# Side-chain replacements in a nanobody against a type IV pilin

The target was a type IV pilin protein from an unclassified Acinetobacter.

Target sequence: MKKSQLRAAQNDLVALSLVFENYYQRNLSYPNVDYADTNALIASTAFPQWSPSKKEIFEFSSAKVNAGKGYELLATAKSSSNLNGCILKITNTNTRTATTSCEGKTSW

Starting nanobody, numbered sequentially along the chain: QVQLVESGGGLVQAGDSLRLSCAASGRTSDLKTVAWFRQAPGKEREFVAAISLFLGITYYADSVRGRFTISKDNAKNTVNLRMNSLKSEDTAIYYCAAEEIFRLPDEIEPENFDYWGQGTQVTVSS

Predicted structure:
């Protein structure tokens, strides 16, 4: 159960990273704004094809880095889930890190 | 540029409480992580507590968990560290640091922070 939820969130983050890379190809910059939650990401016209597979377990967000020269994408387990405290992160340099609440692994 | 100014340090007795504040000014809208570090004489700077300004998530060093509370005051644009049940081993210069990157706990090291305050002395006598 937890492994499949983690894998789904990881796949959602990778899909989002590819959408950000496509954005870069068209704009010569990553988005120079923060998206604080999943609804903000889904509502953005910049990312028309992305949505998470398991919205009830993880909240998704993105943080701009260096005025649009980079990004951080986050999947944060909701406090009501059995993964409370788990945060998954992927960056524009493909660094993939996690909190220990993601079943003890600090990278993925 | 971002400037950080710590305040609230002082001399207290063991068992007392103290509140440190970190006031941020300048281009603060891009800050993602604020952390408190401390340095005792002859020791390396060590992590105390951190807060994500982006998501509001807090982290604590094991030595202070349950005694210290980090919080954000949006009205005053400050990050506060309430220190309860102080011990002599808490004696140190306390530094506020900030970074434009969302830092996970394992990424909270002094080398990863771009902005630093000048420090405020906390002295706990027995």
């Amino acid at each position: 159960m937890k492994k499949s939820q983690l894998r789904a969130a990881q796949n959602d983050l990778v899909a989002l990273s590819l959408v950000f890379e496509n954005y870069y190809q068209r704009n010569l910059s990553y988005p120079n704004v923060d998206y604080a939650d999943t609804n903000a990401l889904i509502a953005s016209t910049a990312f028309p094809q992305w949505s998470p597979s398991k919205k009830e377990i993880f909240e998704f967000s993105s943080a701009k880095v260096n005025a649009g020269k980079g990004y951080e994408l986050l999947a944060t387990a909701k406090s009501s889930s059995n993964l409370n405290g788990c945060i998954l992160k992927i960056t524009n340099t493909n660094t993939r890190t996690a909190t220990t609440s993601c079943e003890g692994k600090t990278s993925w | 540029q971002v400037q950080l100014v710590e305040s609230g340090g002082g001399l207290v007795q063991a068992g007392d409480s103290l509140r440190l504040s970190c006031a941020a000014s300048g281009r603060t809208s891009d800050l993602k992580t604020v952390a408190w570090f401390r340095q005792a004489p002859g020791k390396e700077r060590e992590f105390v507590a951190a807060i994500s300004l982006f998501l509001g998530i807090t982290y604590y060093a094991d030595s202070v968990r349950g005694r210290f509370t980090i919080s954000k005051d949006n009205a005053k644009n400050t990050v506060n560290l309430r220190m309860n049940s102080l011990k002599s081993e808490d004696t140190a210069i306390y530094y506020c640091a900030a970074e434009e990157i969302f830092r996970l706990p394992d990424e909270i090291e002094p080398e990863n922070f771009d902005y630093w305050g000048q420090g405020t002395q906390v002295t706990v006598s027995s």

All structures and outcomes described here were computed, and none was measured experimentally.

## Phe54Ile

The variant with Phe54Ile was predicted to underperform the starting nanobody. In CDR2, the phenylalanine ring had rested against the target's Asp34, Ala36, Ser61, Ser62, Ala63 and Leu74. Isoleucine reached only Asp34. The binder's Lys32 gained a hydrogen bond to the backbone of the target's Lys64, but in this setting that apparently did not repay the lost packing.

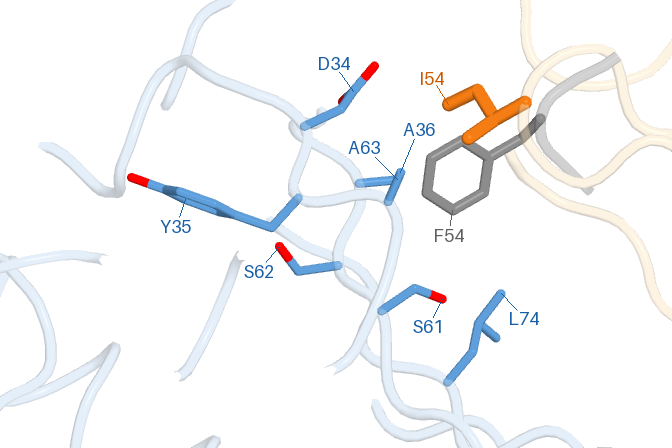
Phe54Ile beside the target's Asp34, Ala36, Ala63 and Leu74, with the old side chain gray, the new one orange and target residues blue. Dashes in these pictures mark polar contacts in a single prediction; the text follows the consensus of the predictions, so the two can differ.

## Glu100Leu, Ile101Leu, Leu104Ile and Asp106Phe

Together, these CDR3 replacements made predicted binding far worse, and no reliable complex emerged. Ile101 had lain against the target's Val65 and Glu72, and Leu104 against Ile87, Thr97 and Ala98, while the two acidic residues were peripheral. Even swapping leucine and isoleucine moves a branch point and can spoil a fit, although no single replacement could be blamed.

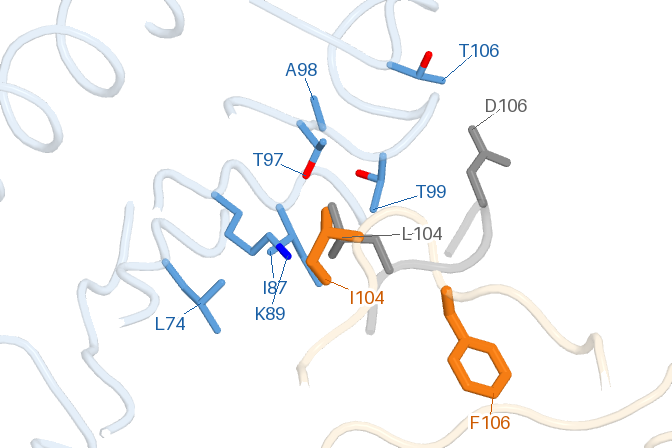
Leu104Ile and Asp106Phe near the target's Ile87, Thr97, Ala98 and Thr106.

## Asp30Thr, Tyr59Lys, Ile101Ala and Leu104Trp

Modelled binding dropped sharply with this set, leaving the nanobody's placement uncertain. It removed the charge that paired Asp30 with the target's Lys64, shrank one CDR3 packing residue and greatly enlarged another. Tyr59 had only grazed the target's Ile87. Lost attraction, a cavity or crowding could each have contributed.

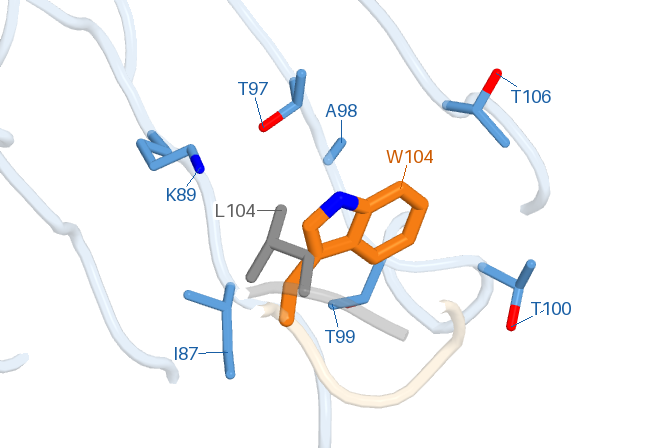
Leu104Trp among the target's Ile87, Lys89, Thr97 and Ala98.

## Phe54Arg

The Phe54Arg variant was expected to bind less well than the current lead, still the starting nanobody. Arginine merely brushed the target's Asp34 and formed no salt bridge with it. A flexible, charged side chain seemed a poor substitute for the ring's broad contact, even with an opposite charge nearby.

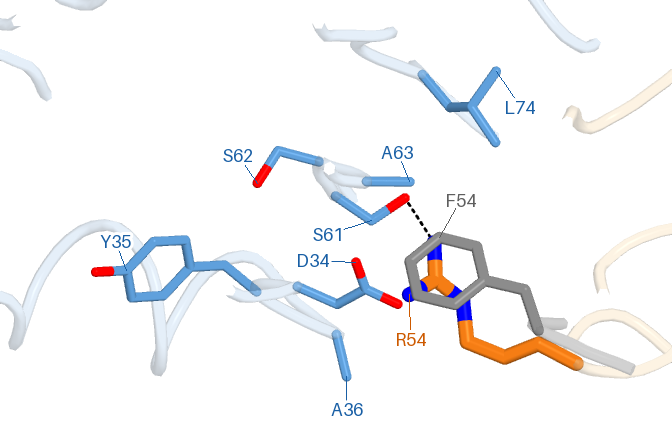
Phe54Arg near the target's Asp34, Ser61, Ala63 and Leu74.

## Asp30Lys

Asp30Lys, in CDR1, weakened predicted binding. Aspartate had formed a salt bridge with the target's Lys64, whereas lysine found no lasting partner. Reversing the charge probably cost a useful attraction and may have added repulsion.

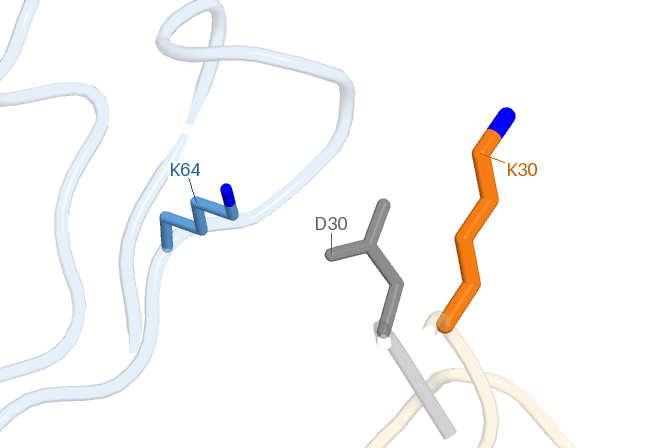
Asp30Lys beside the target's Lys64.

## Phe54His, Leu55Ile, Phe102Leu and Leu104Val

With these replacements, computed binding fell steeply and no dependable pose remained. Phe102 had touched the target's Leu74 and Ile87, while its backbone hydrogen-bonded to Glu72 and Lys89. Leu55 had been marginal. Shrinking the side chains at 54, 102 and 104 together may have removed too much packing, but their effects could not be separated.

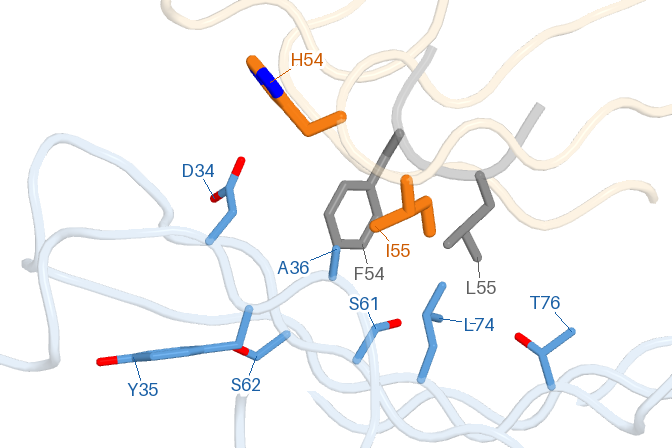
Phe54His and Leu55Ile near the target's Asp34, Ala36, Ser61 and Leu74.

## Lys32Leu

The variant with Lys32Leu fell far short of the current lead in predicted binding and had no credible pose. This CDR1 lysine had formed a salt bridge with the target's Asp34 and leaned against Ala63. Leucine offers hydrocarbon but no charge, so this lone replacement suggested that the ion pair was an important anchor.

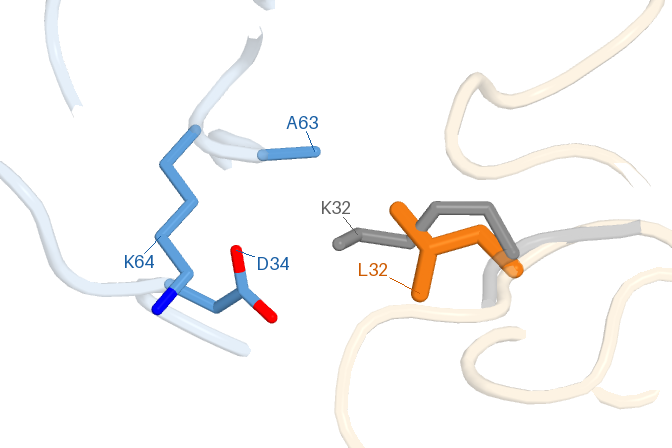
Lys32Leu, overlaid on the earlier design's pose, with the target's Asp34, Ala63 and Lys64.

## Asp30Asn, Lys32His, Phe54Asp and Asp106Ser

This combination made the nanobody a much poorer binder in the model, with no trustworthy placement. It took the full charges from both CDR1 salt bridges and put a carboxylate where Phe54 had met the target's Asp34. Asp106 had only skimmed the target's Thr106. The result fitted a need for complementary charges without isolating a cause.

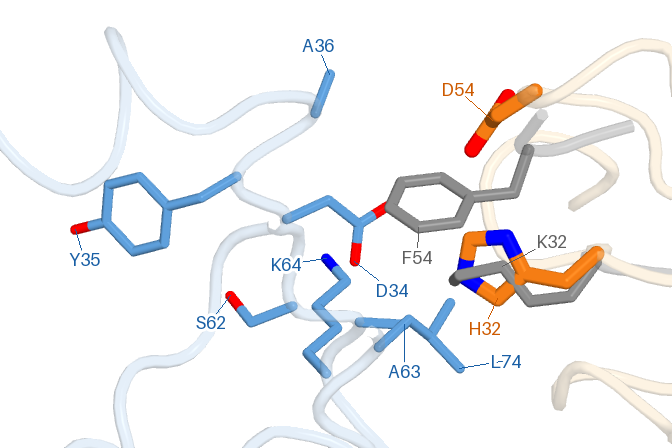
Phe54Asp and Lys32His, overlaid on the earlier design's pose, near the target's Asp34, Ala63 and Lys64.

## Asp30Tyr

Predicted binding declined with Asp30Tyr. Tyrosine hydrogen-bonded to the target's Asn32 and lay along Lys64, Val65, Asn66 and Ala67, and the binder's Lys32 gained a hydrogen bond to the Lys64 backbone. The salt bridge from position 30 was gone, however. As with Asp30Lys, the negative charge appeared to matter, here more than a wider footprint.

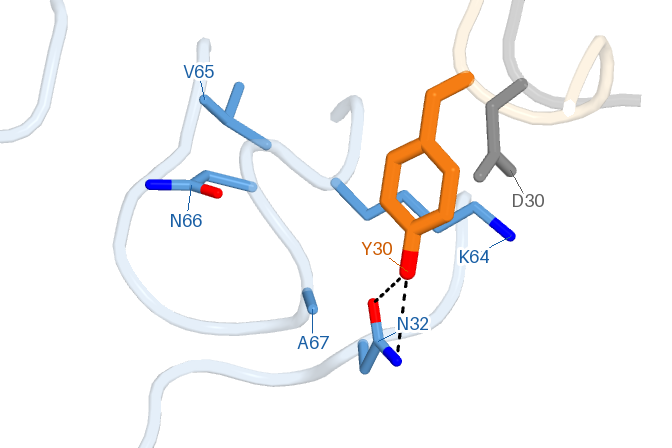
Asp30Tyr with the target's Asn32, Lys64, Val65, Asn66 and Ala67.

## Leu104Phe

The Leu104Phe variant trailed the current lead in computed binding. The ring kept leucine's contacts with the target's Ile87, Thr97 and Ala98 and added Thr99, while the binder's Phe54 picked up Tyr35. However, the binder's Ile57 lost its packing against Ile87, and Glu107 lost its hydrogen bond to Thr97. The extra bulk may have unsettled neighboring interactions.

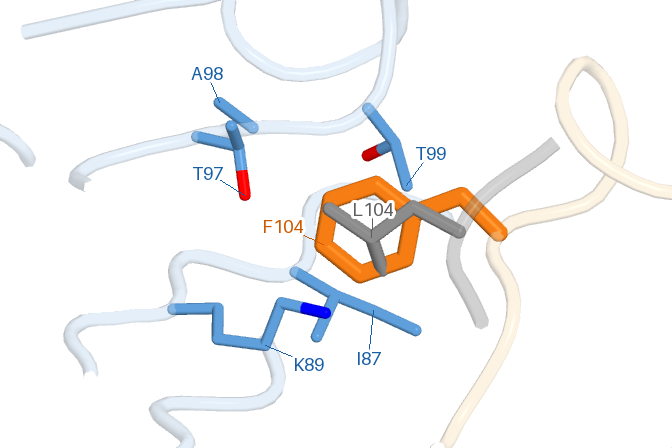
Leu104Phe against the target's Ile87, Thr97, Ala98 and Thr99.

## Phe54Leu

Phe54Leu made modelled binding worse. Of the ring's target partners, leucine retained only Ala36. The binder's Lys32 again reached the backbone of the target's Lys64, but a smaller aliphatic residue, introduced alone, once more seemed to leave too much surface uncovered.

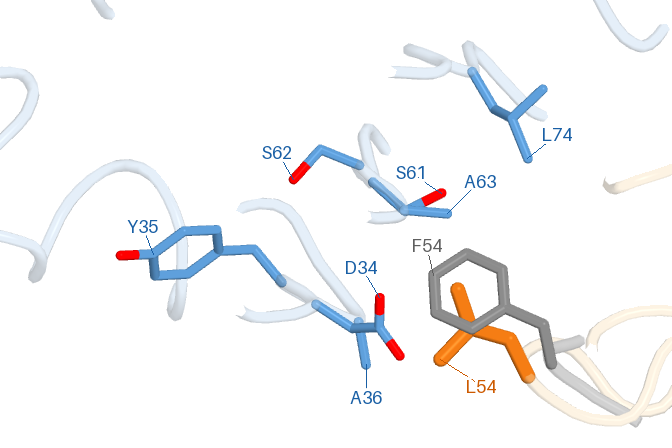
Phe54Leu near the target's Asp34, Ala36, Ala63 and Leu74.

## Phe102Pro

With Phe102Pro, predicted binding rose, and this variant became the current lead. Proline nestled against the target's Ala63 and Glu72 and kept the backbone hydrogen bond to Lys89. It gave up the one to Glu72, along with phenylalanine's packing against Leu74 and Ile87.

Nearby, the binder's Leu55 gained contact with Ile87 and Leu104 with Lys89, while Phe54 lost Ala36 and Ile57 lost its hold on Ile87. Proline restricts the backbone, so it may have held CDR3 in a suitable shape while making room for its neighbors.

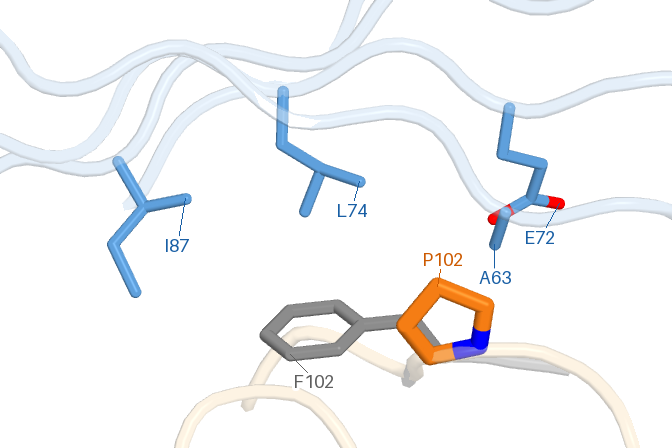
Phe102Pro among the target's Ala63, Glu72, Leu74 and Ile87.

## Ile101His

The variant with Ile101His was predicted to outbind the current lead and replaced it, carrying Pro102 forward. Like isoleucine, histidine lay against the target's Val65 and Glu72. The binder's Lys32 gained a hydrogen bond to the Lys64 backbone, although Arg103 came close to the target's like-charged Lys89. A polar ring may suit the acidic Glu72 better, but the contacts did not clearly explain the gain.

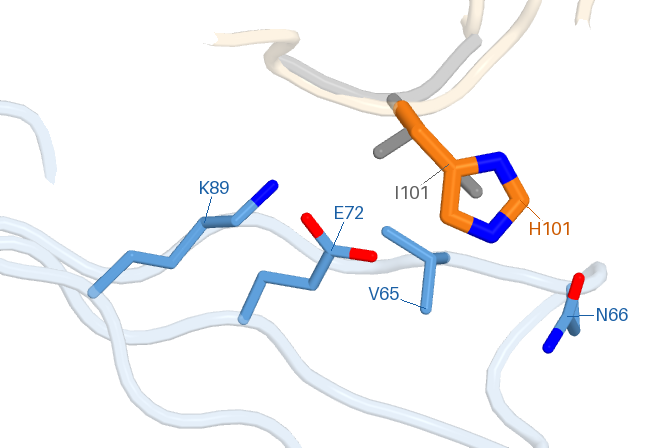
Ile101His near the target's Val65, Asn66 and Glu72.

## Phe54Ile, Ile57Leu, Asp106Gln and Asp114Arg

These replacements together improved predicted binding, and all were carried into the current lead. Gln106 hydrogen-bonded to the backbone of the target's Ala98, where aspartate had made only glancing contacts nearby. Ile54 touched Asp34 and Ala63, covering less than phenylalanine had. Position 57 stayed marginal, and 114 stayed without a steady target partner.

The binder's His101 gained a hydrogen bond to Glu72, Lys32 settled against Asp34, and Arg103 no longer crowded Lys89. No replacement could take sole credit. Phe54Ile had been unfavorable alone, so its cost was perhaps outweighed here or eased by the altered CDR3.

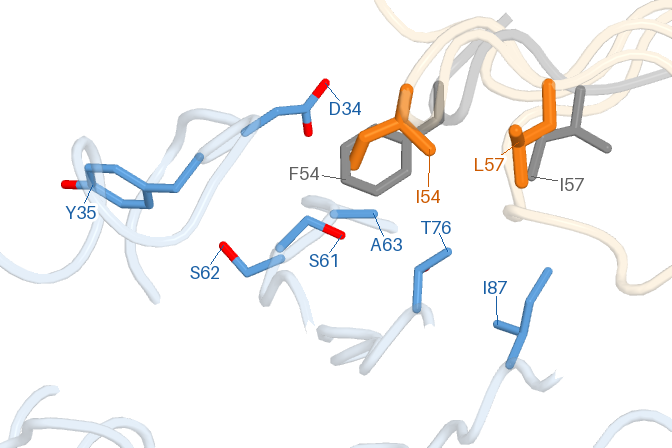
Phe54Ile and Ile57Leu near the target's Asp34, Ala63, Thr76 and Ile87.

## Leu55Phe

Computed binding dropped with Leu55Phe. This CDR2 leucine had bridged the target's Leu74 and Ile87. Phenylalanine kept Leu74 but traded Ile87 for Ala36, Ser61 and Ser62. The binder's Leu57 and Tyr59 gained packing against Thr76 and Ile87, respectively, while Leu104 lost Thr99. Leucine apparently fitted the hydrophobic patch better than the larger ring.

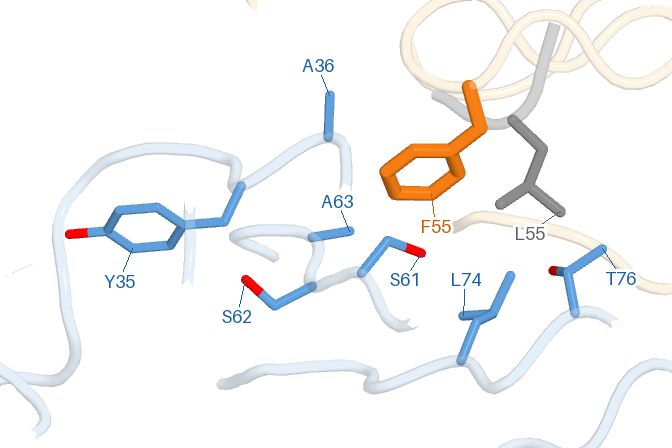
Leu55Phe beside the target's Ala36, Ser61, Ser62 and Leu74.

## Tyr59Ser, Glu100Leu, Pro102Ile and Leu104Arg

This variant was predicted to bind far less well than the current lead and yielded no convincing complex. Tyr59 and Glu100 had been peripheral, but Pro102 and Leu104 were well seated on the target. Releasing proline's constraint, or placing arginine by the target's Ile87 and positive Lys89, could have been harmful, though neither was tested alone.

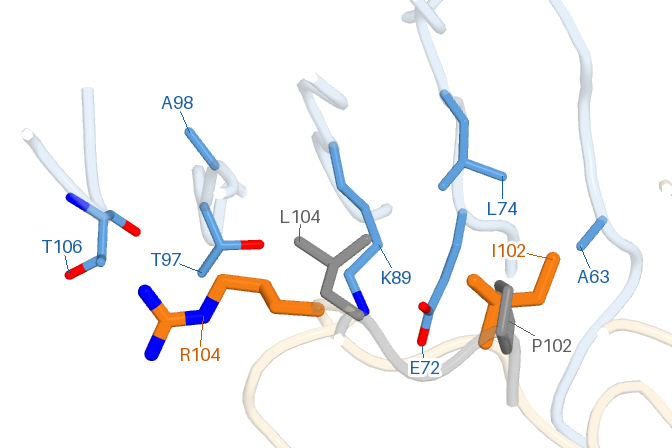
Leu104Arg and Pro102Ile, overlaid on the earlier design's pose, near the target's Glu72, Leu74, Lys89 and Thr97.

## Glu107Pro

Glu107Pro made expected binding far worse and left the pose unresolved. The CDR3 glutamate had formed a salt bridge with the target's Lys89. Proline removed that charge and constrained the backbone, and either effect might explain the loss.

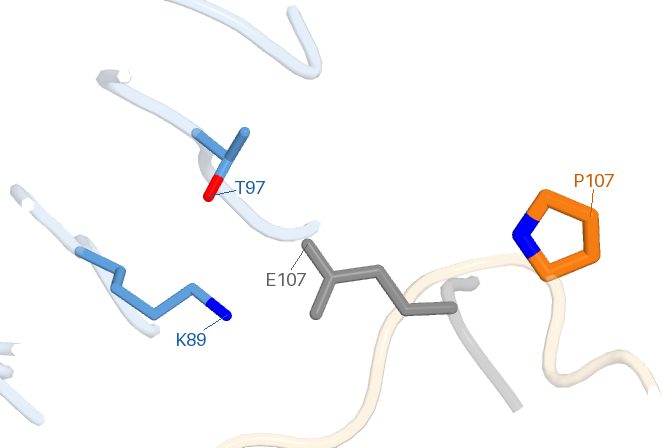
Glu107Pro, overlaid on the earlier design's pose, with the target's Lys89 and Thr97.

## The final design

The best design combined Phe54Ile, Ile57Leu, Ile101His, Phe102Pro, Asp106Gln and Asp114Arg. It was predicted to bind far better than the starting nanobody, with a confidently modelled interface.

Final sequence: QVQLVESGGGLVQAGDSLRLSCAASGRTSDLKTVAWFRQAPGKEREFVAAISLILGLTYYADSVRGRFTISKDNAKNTVNLRMNSLKSEDTAIYYCAAEEHPRLPQEIEPENFRYWGQGTQVTVSS

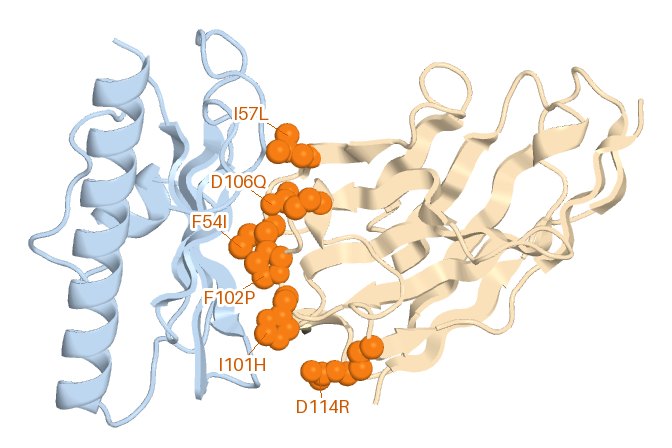
The whole final complex, with the target pale blue, the binder pale orange and side chains differing from the start as orange spheres.

## What this target wants from a binder

The predictions favored complementary charges: the binder's Asp30 opposite the target's Lys64, Lys32 opposite Asp34, and Glu107 opposite Lys89.

They also favored compact packing across the target's strands. On the binder, that meant proline at 102 against Ala63, Glu72 and Leu74, leucine at 55 against Leu74 and Ile87, and leucine at 104 against Ile87, Lys89 and Thr97 through Thr99. Histidine suited 101, where it finally touched Val65 and hydrogen-bonded to Asn66 and Glu72. Glutamine at 106 reached the Ala98 backbone, although its own contribution was not isolated. Position 54 suited a hydrophobic residue: phenylalanine in the starting context, with isoleucine accepted only alongside other replacements.

The predictions argued against removing the salt bridges, placing arginine at 54, or enlarging 55 or 104 to phenylalanine. A side chain that touched more of this target did not necessarily improve predicted binding.